The target was S-adenosylmethionine decarboxylase proenzyme from the Patescibacteria group.

Target sequence: MITQRFHYIFDAWGISPKNLNNKKLVDSLLKDVSKICKMRIIGGPLVVQGMEYNPGISGFCIIDFSHISIHTFSGPGEVCVDIFSCKPFNPEEVKKYLLKKLKVKAKNLFFFQVNYPSRR

Starting nanobody, numbered sequentially along its chain: QVKLEESGGGLVQAGGSLRLSCAASGRDFSSYIVGWFRQTPGKERELVAAIMWSPGTTHYADSVKGRFTISRDNAKSTVYLQMNSLKPEDTAVYYCAAKRFGSGLAYWGPGTQVTVSS

Modelled complex:
Amino acid sequence: MITQRFHYIFDAWGISPKNLNNKKLVDSLLKDVSKICKMRIIGGPLVVQGMEYNPGISGFCIIDFSHISIHTFSGPGEVCVDIFSCKPFNPEEVKKYLLKKLKVKAKNLFFFQVNYPSRR
Amino acid sequence: QVKLEESGGGLVQAGGSLRLSCAASGRDFSSYIVGWFRQTPGKERELVAAIMWSPGTTHYADSVKGRFTISRDNAKSTVYLQMNSLKPEDTAVYYCAAKRFGSGLAYWGPGTQVTVSS
């Protein structure tokens, strides 16, 4: 069987900066997104605070079908979620979760599938 | 900053097609992600389709997949939404929005009405 690539990027904005320097938030986002995608964390989560010149929290985990990374940008009030998987998942369920957890409306979230060209 | 204006809306029969345009004025249009949203009275705007800098990086709502195509022409500072096989459920005001990463805000057009009759 050929392994497929399912890769989505979520960009949310309009988020209070106070909420974005919170390691527990990013840790819970990693765990919750993994569960929503019906995947198990097998490495991490690793959650670190960024440097003063790029303030925010970065998180990463290895899931049984690849990885999830999350970055908060406390200056502009943004969160980026990157999900790369060799198994399908429902990005609309991830969107619904992010809107609720980050307390933002649908107009403040873009998300995109990264399309990989055919190798043939 | 960028200013956006939609065009191409109107009345069309079910099964028909329309092409919406989102024309941008301002510099650096190619650095913006652009999305089409739609809104019916009393409901939130919902994302219909989005396109990043590259034409290959897109998103479509499940309700429009296979019927709508988003594209961009950076030389004309314009994003298009080709809407085929239109259904009455597609009736809404359609808005374009543009955003750069790290800006903390999005720019919106005033919207264009699409009405699909059965």

All structures and effects on binding described here were computed rather than measured, and they may be mistaken.

## Variant 1: I51L

The starting nanobody served as the first baseline. The mutation I51L exchanged one isomer for another in CDR2, at a position that only grazed the target's F112.

The calculation strongly disfavored this variant. It could not be placed reliably on the target, so there were no new contacts to inspect, and I51 stayed. Such a marginal contact hardly explained so large an effect. Isoleucine branches at the beta carbon and leucine one carbon further out, a difference that may have disturbed how the nanobody supported its own CDR2.

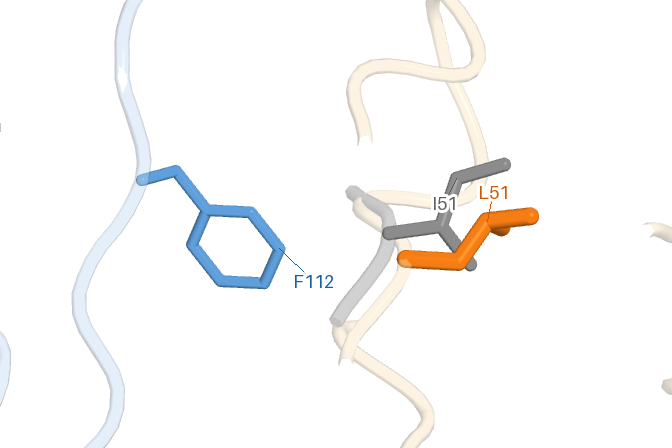
The nanobody's I51L mutation beside target F112, with the old side chain in gray, the new one in orange and the target residue in blue. Each close-up shows one of several predicted models, with close polar atoms joined by dashes; the text goes by what most predictions agree on, which may be fewer bonds.

## Variant 2: L105K

In CDR3, L105K put a positive charge in place of a leucine that lightly brushed the target's W13.

Predicted binding was essentially unchanged, and the mutation was not kept. The lysine made the same glancing contact, which suggested that this side chain contributed little to the interface.

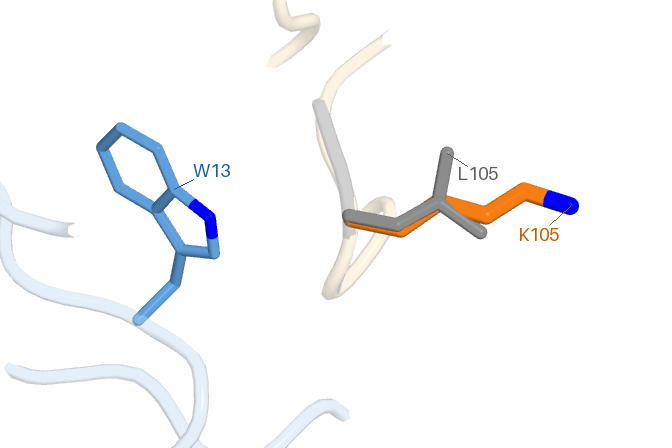
The nanobody's L105K mutation near target W13.

## Variant 3: K99Y

The CDR3 residue K99 formed salt bridges with the target's D11 and E78 and lay against its W13 and F110. K99Y replaced it with an uncharged aromatic residue.

This variant was a far poorer predicted binder, with no dependable model of the complex, and it was dropped. Lysine can offer a hydrocarbon stem to aromatic rings and a charged tip to acids. Tyrosine could not form the salt bridges, and its rigid ring may also have fitted badly.

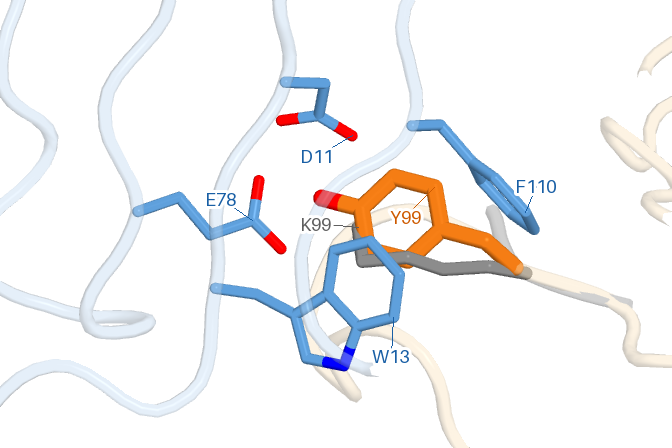
The K99Y variant laid onto the baseline's pose, with target D11, W13, E78 and F110.

## Variant 4: G56L

G56L added a side chain to a CDR2 glycine whose backbone made a hydrogen bond to the target's N115.

The mutation was predicted to boost binding, and it entered the baseline. L56 kept the existing bond and also paired its backbone directly with that of target N115. Because the new contact involved main-chain atoms, the likely benefit was conformational: leucine is less flexible than glycine and may have held the loop in a shape suited to the pairing.

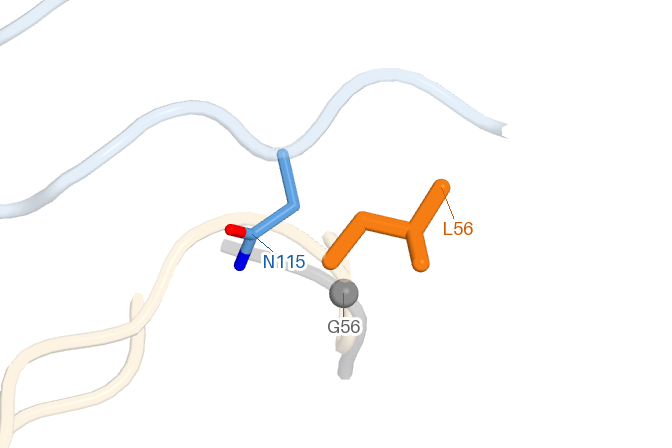
The nanobody's G56L mutation beside target N115.

## Variant 5: I33L

In CDR1, I33 rested against F110 and F112, neighboring rings on one face of a target strand. I33L altered the side chain's shape while preserving its size and hydrophobicity.

The variant outperformed the baseline in silico, so I33L was carried forward with G56L. L33 touched the same phenylalanines, while elsewhere the nanobody's H59 gained a hydrogen bond to the target's helix residue E92. Leucine may have fitted the rings more comfortably and let the interface settle, although the contacts did not show whether the local or the distant change mattered more.

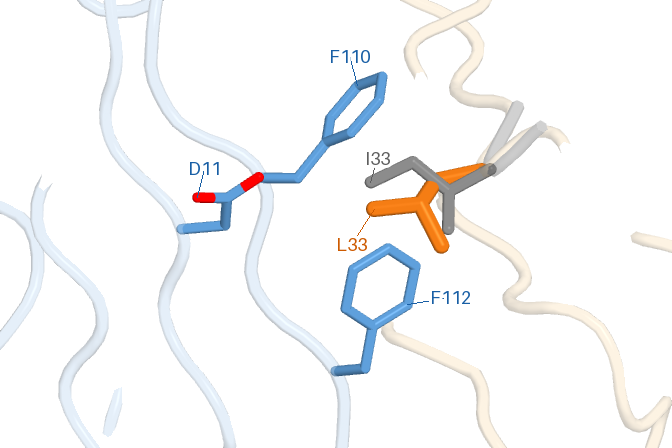
The nanobody's I33L mutation with target D11, F110 and F112.

## Variant 6: K99R

In the updated baseline, the nanobody's K99 still formed salt bridges with target D11 and E78 and leaned on W13, though no longer on F110. K99R swapped its amine for a guanidinium group.

This variant was expected to be a much stronger binder. R99 preserved the salt bridges and the contact with target W13, and it reached F110 as well. Arginine's broad, flat, charged end can donate hydrogen bonds in several directions and lie against rings, which probably suited a site combining acids with aromatics. The baseline now carried I33L, G56L and K99R.

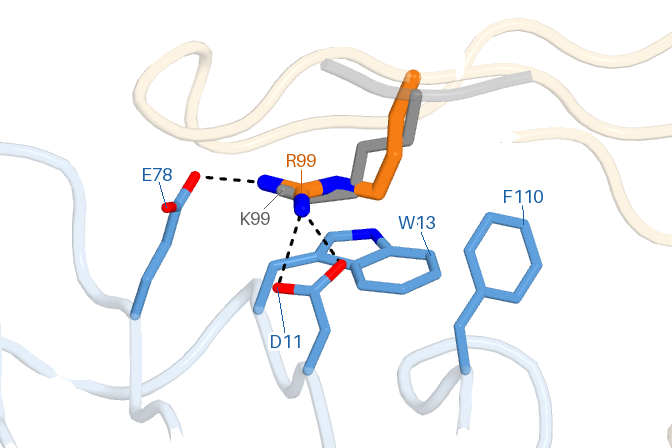
The nanobody's K99R mutation among target D11, W13, E78 and F110.

## Variant 7: A106Q

A106Q introduced a longer, polar side chain in CDR3, where the alanine had sat against the target's W13.

The variant underperformed badly in silico and was set aside. Q106 itself gained contacts, touching target F110 as well as W13 and hydrogen bonding to the backbone of target K107. However, the nanobody's L47 and R99 both lost contact with F110, and its S103 lost a backbone hydrogen bond to target E78. The larger residue apparently made room for itself at the expense of more valuable interactions.

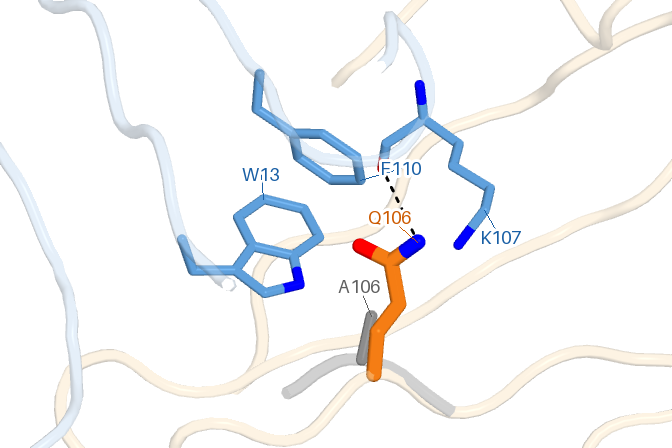
The nanobody's A106Q mutation with target W13, K107 and F110.

## Variant 8: L33Y

L33Y placed a tyrosine at the CDR1 position where leucine nestled against the target's F110 and F112.

The mutation was predicted to diminish binding, so L33 remained. Y33 still met both rings and also reached target D11, forming a hydrogen bond with it. These contacts did not explain the decline on their own. One possibility was that the bulky phenol crowded an acid already engaged by the nanobody's R99.

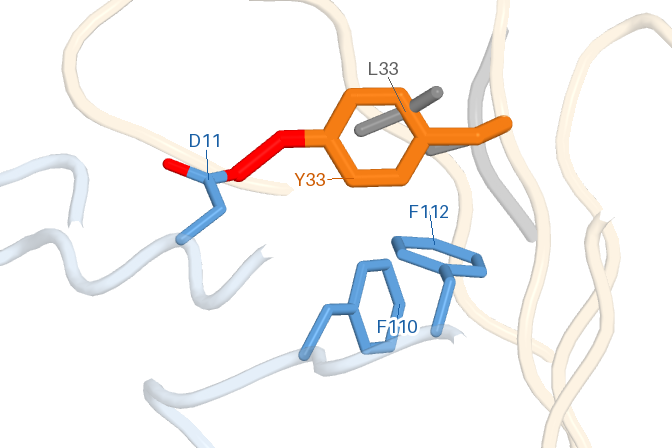
The nanobody's L33Y mutation with target D11, F110 and F112.

## Variant 9: R99V

R99V substituted a short hydrophobic residue for the CDR3 arginine that paired with the target's D11 and E78 and lay against its W13 and F110.

Valine was heavily disfavored by the calculation, which found no convincing bound arrangement, and R99 was retained. Valine had neither the charge to complement the acids nor the length to span the site. Together with the tyrosine result, this pointed to a need for a long, positively charged side chain.

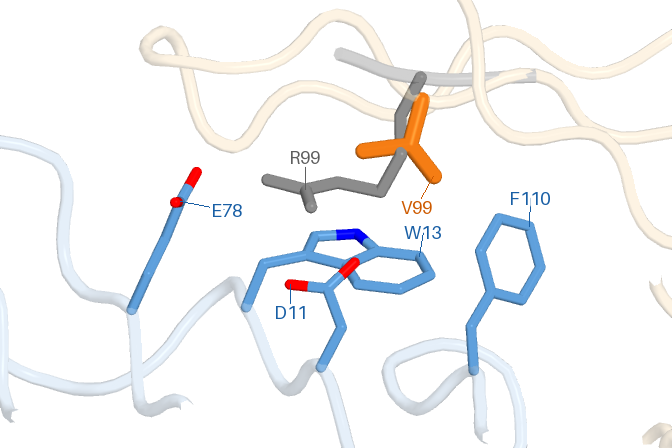
The R99V variant laid onto the baseline's pose, with target D11, W13, E78 and F110.

## Variant 10: T58L

The CDR2 residue T58 shared a backbone-to-backbone hydrogen bond with the target's Q113. T58L made its side chain larger and nonpolar.

The variant was neither a better nor a poorer predicted binder, and the baseline stood. L58 made the same bond, presumably because main-chain pairing depended little on which of these side chains was attached.

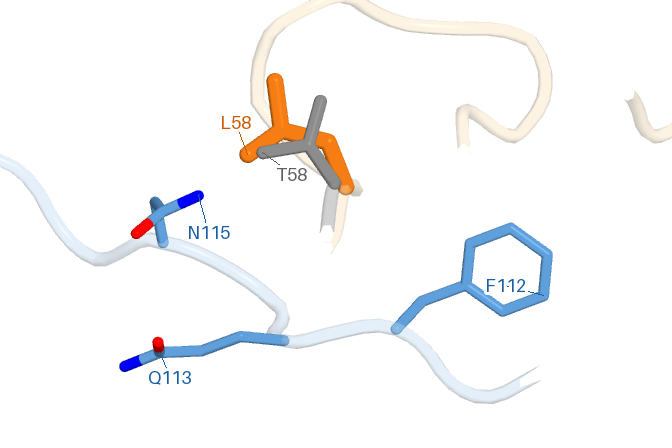
The nanobody's T58L mutation alongside target F112, Q113 and N115.

## Variant 11: T57L

Next door in CDR2, T57L replaced a threonine that contacted the target's F112 and V114.

In silico, the variant performed about as well as the baseline, and it was not adopted. L57 stayed against target V114 but lost F112. Its greater hydrophobicity may have offset the missing contact without providing any net gain.

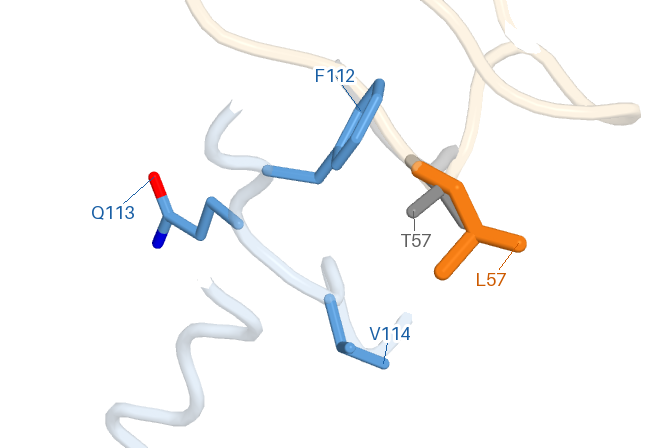
The nanobody's T57L mutation alongside target F112, Q113 and V114.

## Variant 12: S103T

S103T added a methyl group to a CDR3 serine whose backbone hydrogen bonded to the target's E78.

The calculation showed no clear preference, so serine stayed. T103 maintained the bond, as was reasonable for an interaction made through the main chain. Elsewhere, the nanobody's L56 picked up a contact with target P117, to no evident advantage.

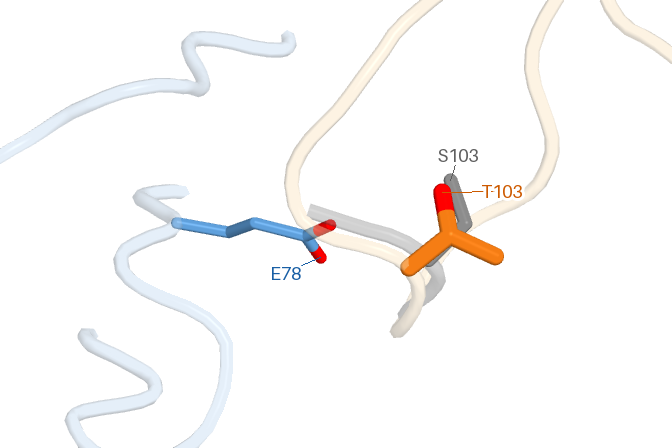
The nanobody's S103T mutation near target E78.

## Variant 13: G102P

The CDR3 residue G102 also used its backbone to hydrogen bond to the target's E78. G102P exchanged this glycine for proline.

The result was expected to be a far weaker binder and was discarded. No trustworthy pose emerged, but chemistry offered a plausible reason. Proline lacks the amide hydrogen that a backbone donates to a carboxylate, and its ring restricts backbone angles. It may therefore have removed this bond and distorted the loop through which the nanobody's S103 and G104 engaged the same acid.

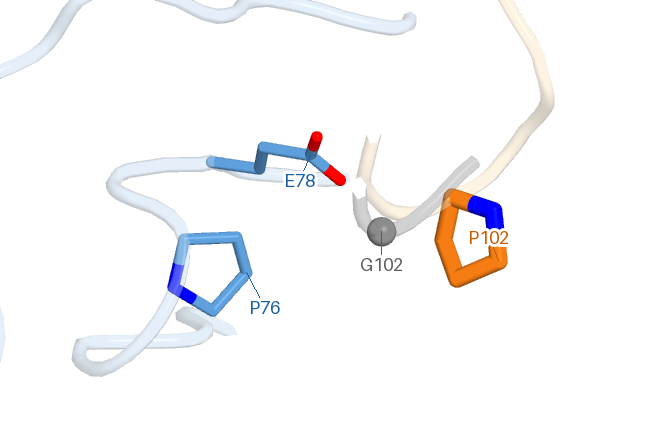
The G102P variant laid onto the baseline's pose, with target P76 and E78.

## Variant 14: F101L

F101L removed the aromatic ring from a CDR3 residue that pressed against the target's D11.

The mutation left predicted binding about where it was and was not carried forward. L101 only skimmed target D11 and E78. The ring's closer contact had probably been worth little, since a nonpolar group has little to offer a charged aspartate.

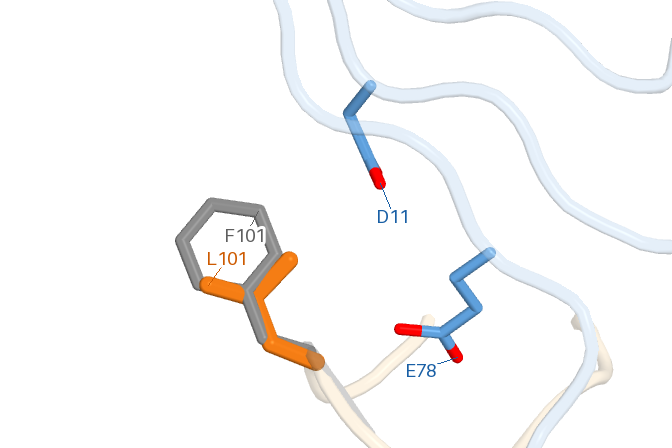
The nanobody's F101L mutation near target D11 and E78.

## Variant 15: A106L

A106L put a larger hydrophobic residue in place of the CDR3 alanine that abutted the target's W13.

This variant was a much poorer predicted binder, and alanine was kept. L106 still touched W13, but the nanobody's L47 lost target F111, its R99 lost target F110, and its S103 lost the backbone bond to target E78. Glutamine had also caused the latter two losses. Similar damage from a polar and a nonpolar residue suggested that size was the problem.

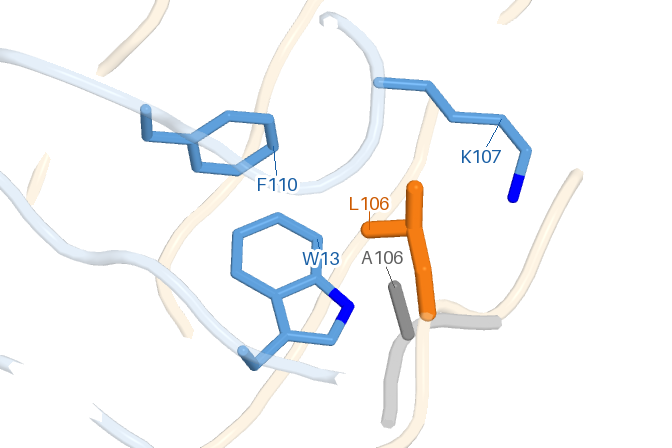
The nanobody's A106L mutation with target W13, K107 and F110.

## Variant 16: I51T

I51T brought a smaller, more polar residue to the CDR2 position where isoleucine made faint contact with the target's F112.

The variant was expected to bind about as well as the baseline, which stayed unchanged. T51 was just as peripheral to the interface. Threonine shares isoleucine's beta branch whereas leucine does not, so shape near the backbone may have mattered more here than hydrophobicity.

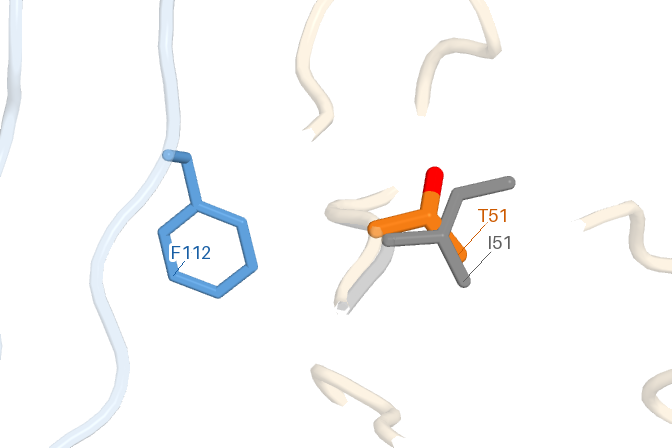
The nanobody's I51T mutation beside target F112.

## The final design

The best design combined I33L, G56L and K99R. It was a far better predicted binder than the starting nanobody, and its interface was modelled with confidence.

Final sequence: QVKLEESGGGLVQAGGSLRLSCAASGRDFSSYLVGWFRQTPGKERELVAAIMWSPLTTHYADSVKGRFTISRDNAKSTVYLQMNSLKPEDTAVYYCAARRFGSGLAYWGPGTQVTVSS

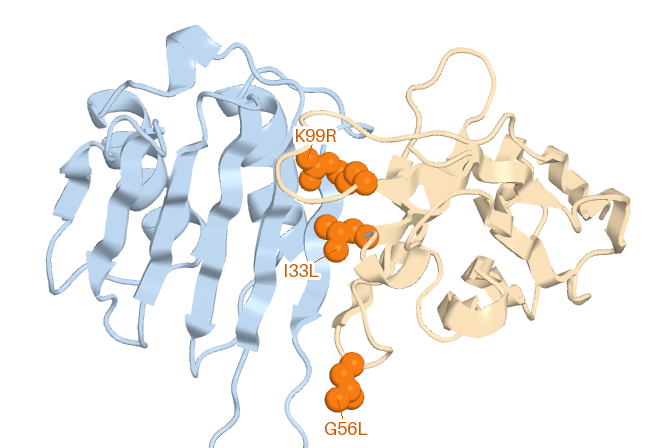
The whole final complex, with the target in pale blue, the nanobody in pale orange and the side chains changed by I33L, G56L and K99R as orange spheres.

## What the predictions favored

Above all, the predictions favored a long, positive side chain at nanobody position 99, with arginine preferred to lysine, to meet the target's acidic D11 and E78 and aromatic W13 and F110. The backbone of nanobody residues 102 to 104 also engaged E78. At position 33, leucine suited target F110 and F112 better than isoleucine or tyrosine did. The nanobody's F37, L47, A50, M52 and H59 helped cover the target's F110 to F112 stretch, although they were never varied.

In CDR2, positions 56 and 58 paired with the target's backbone at N115 and Q113, and leucine was favored over glycine at 56. Nanobody positions 57, 58, 101, 103 and 105 each tolerated the substitution tried, without clear gain.

The calculations argued against losing the charge at nanobody position 99, placing proline at 102, or using leucine instead of a beta-branched residue at 51. They also favored keeping position 106 small, since added bulk beside target W13 appeared to cost more in surrounding interactions than it supplied.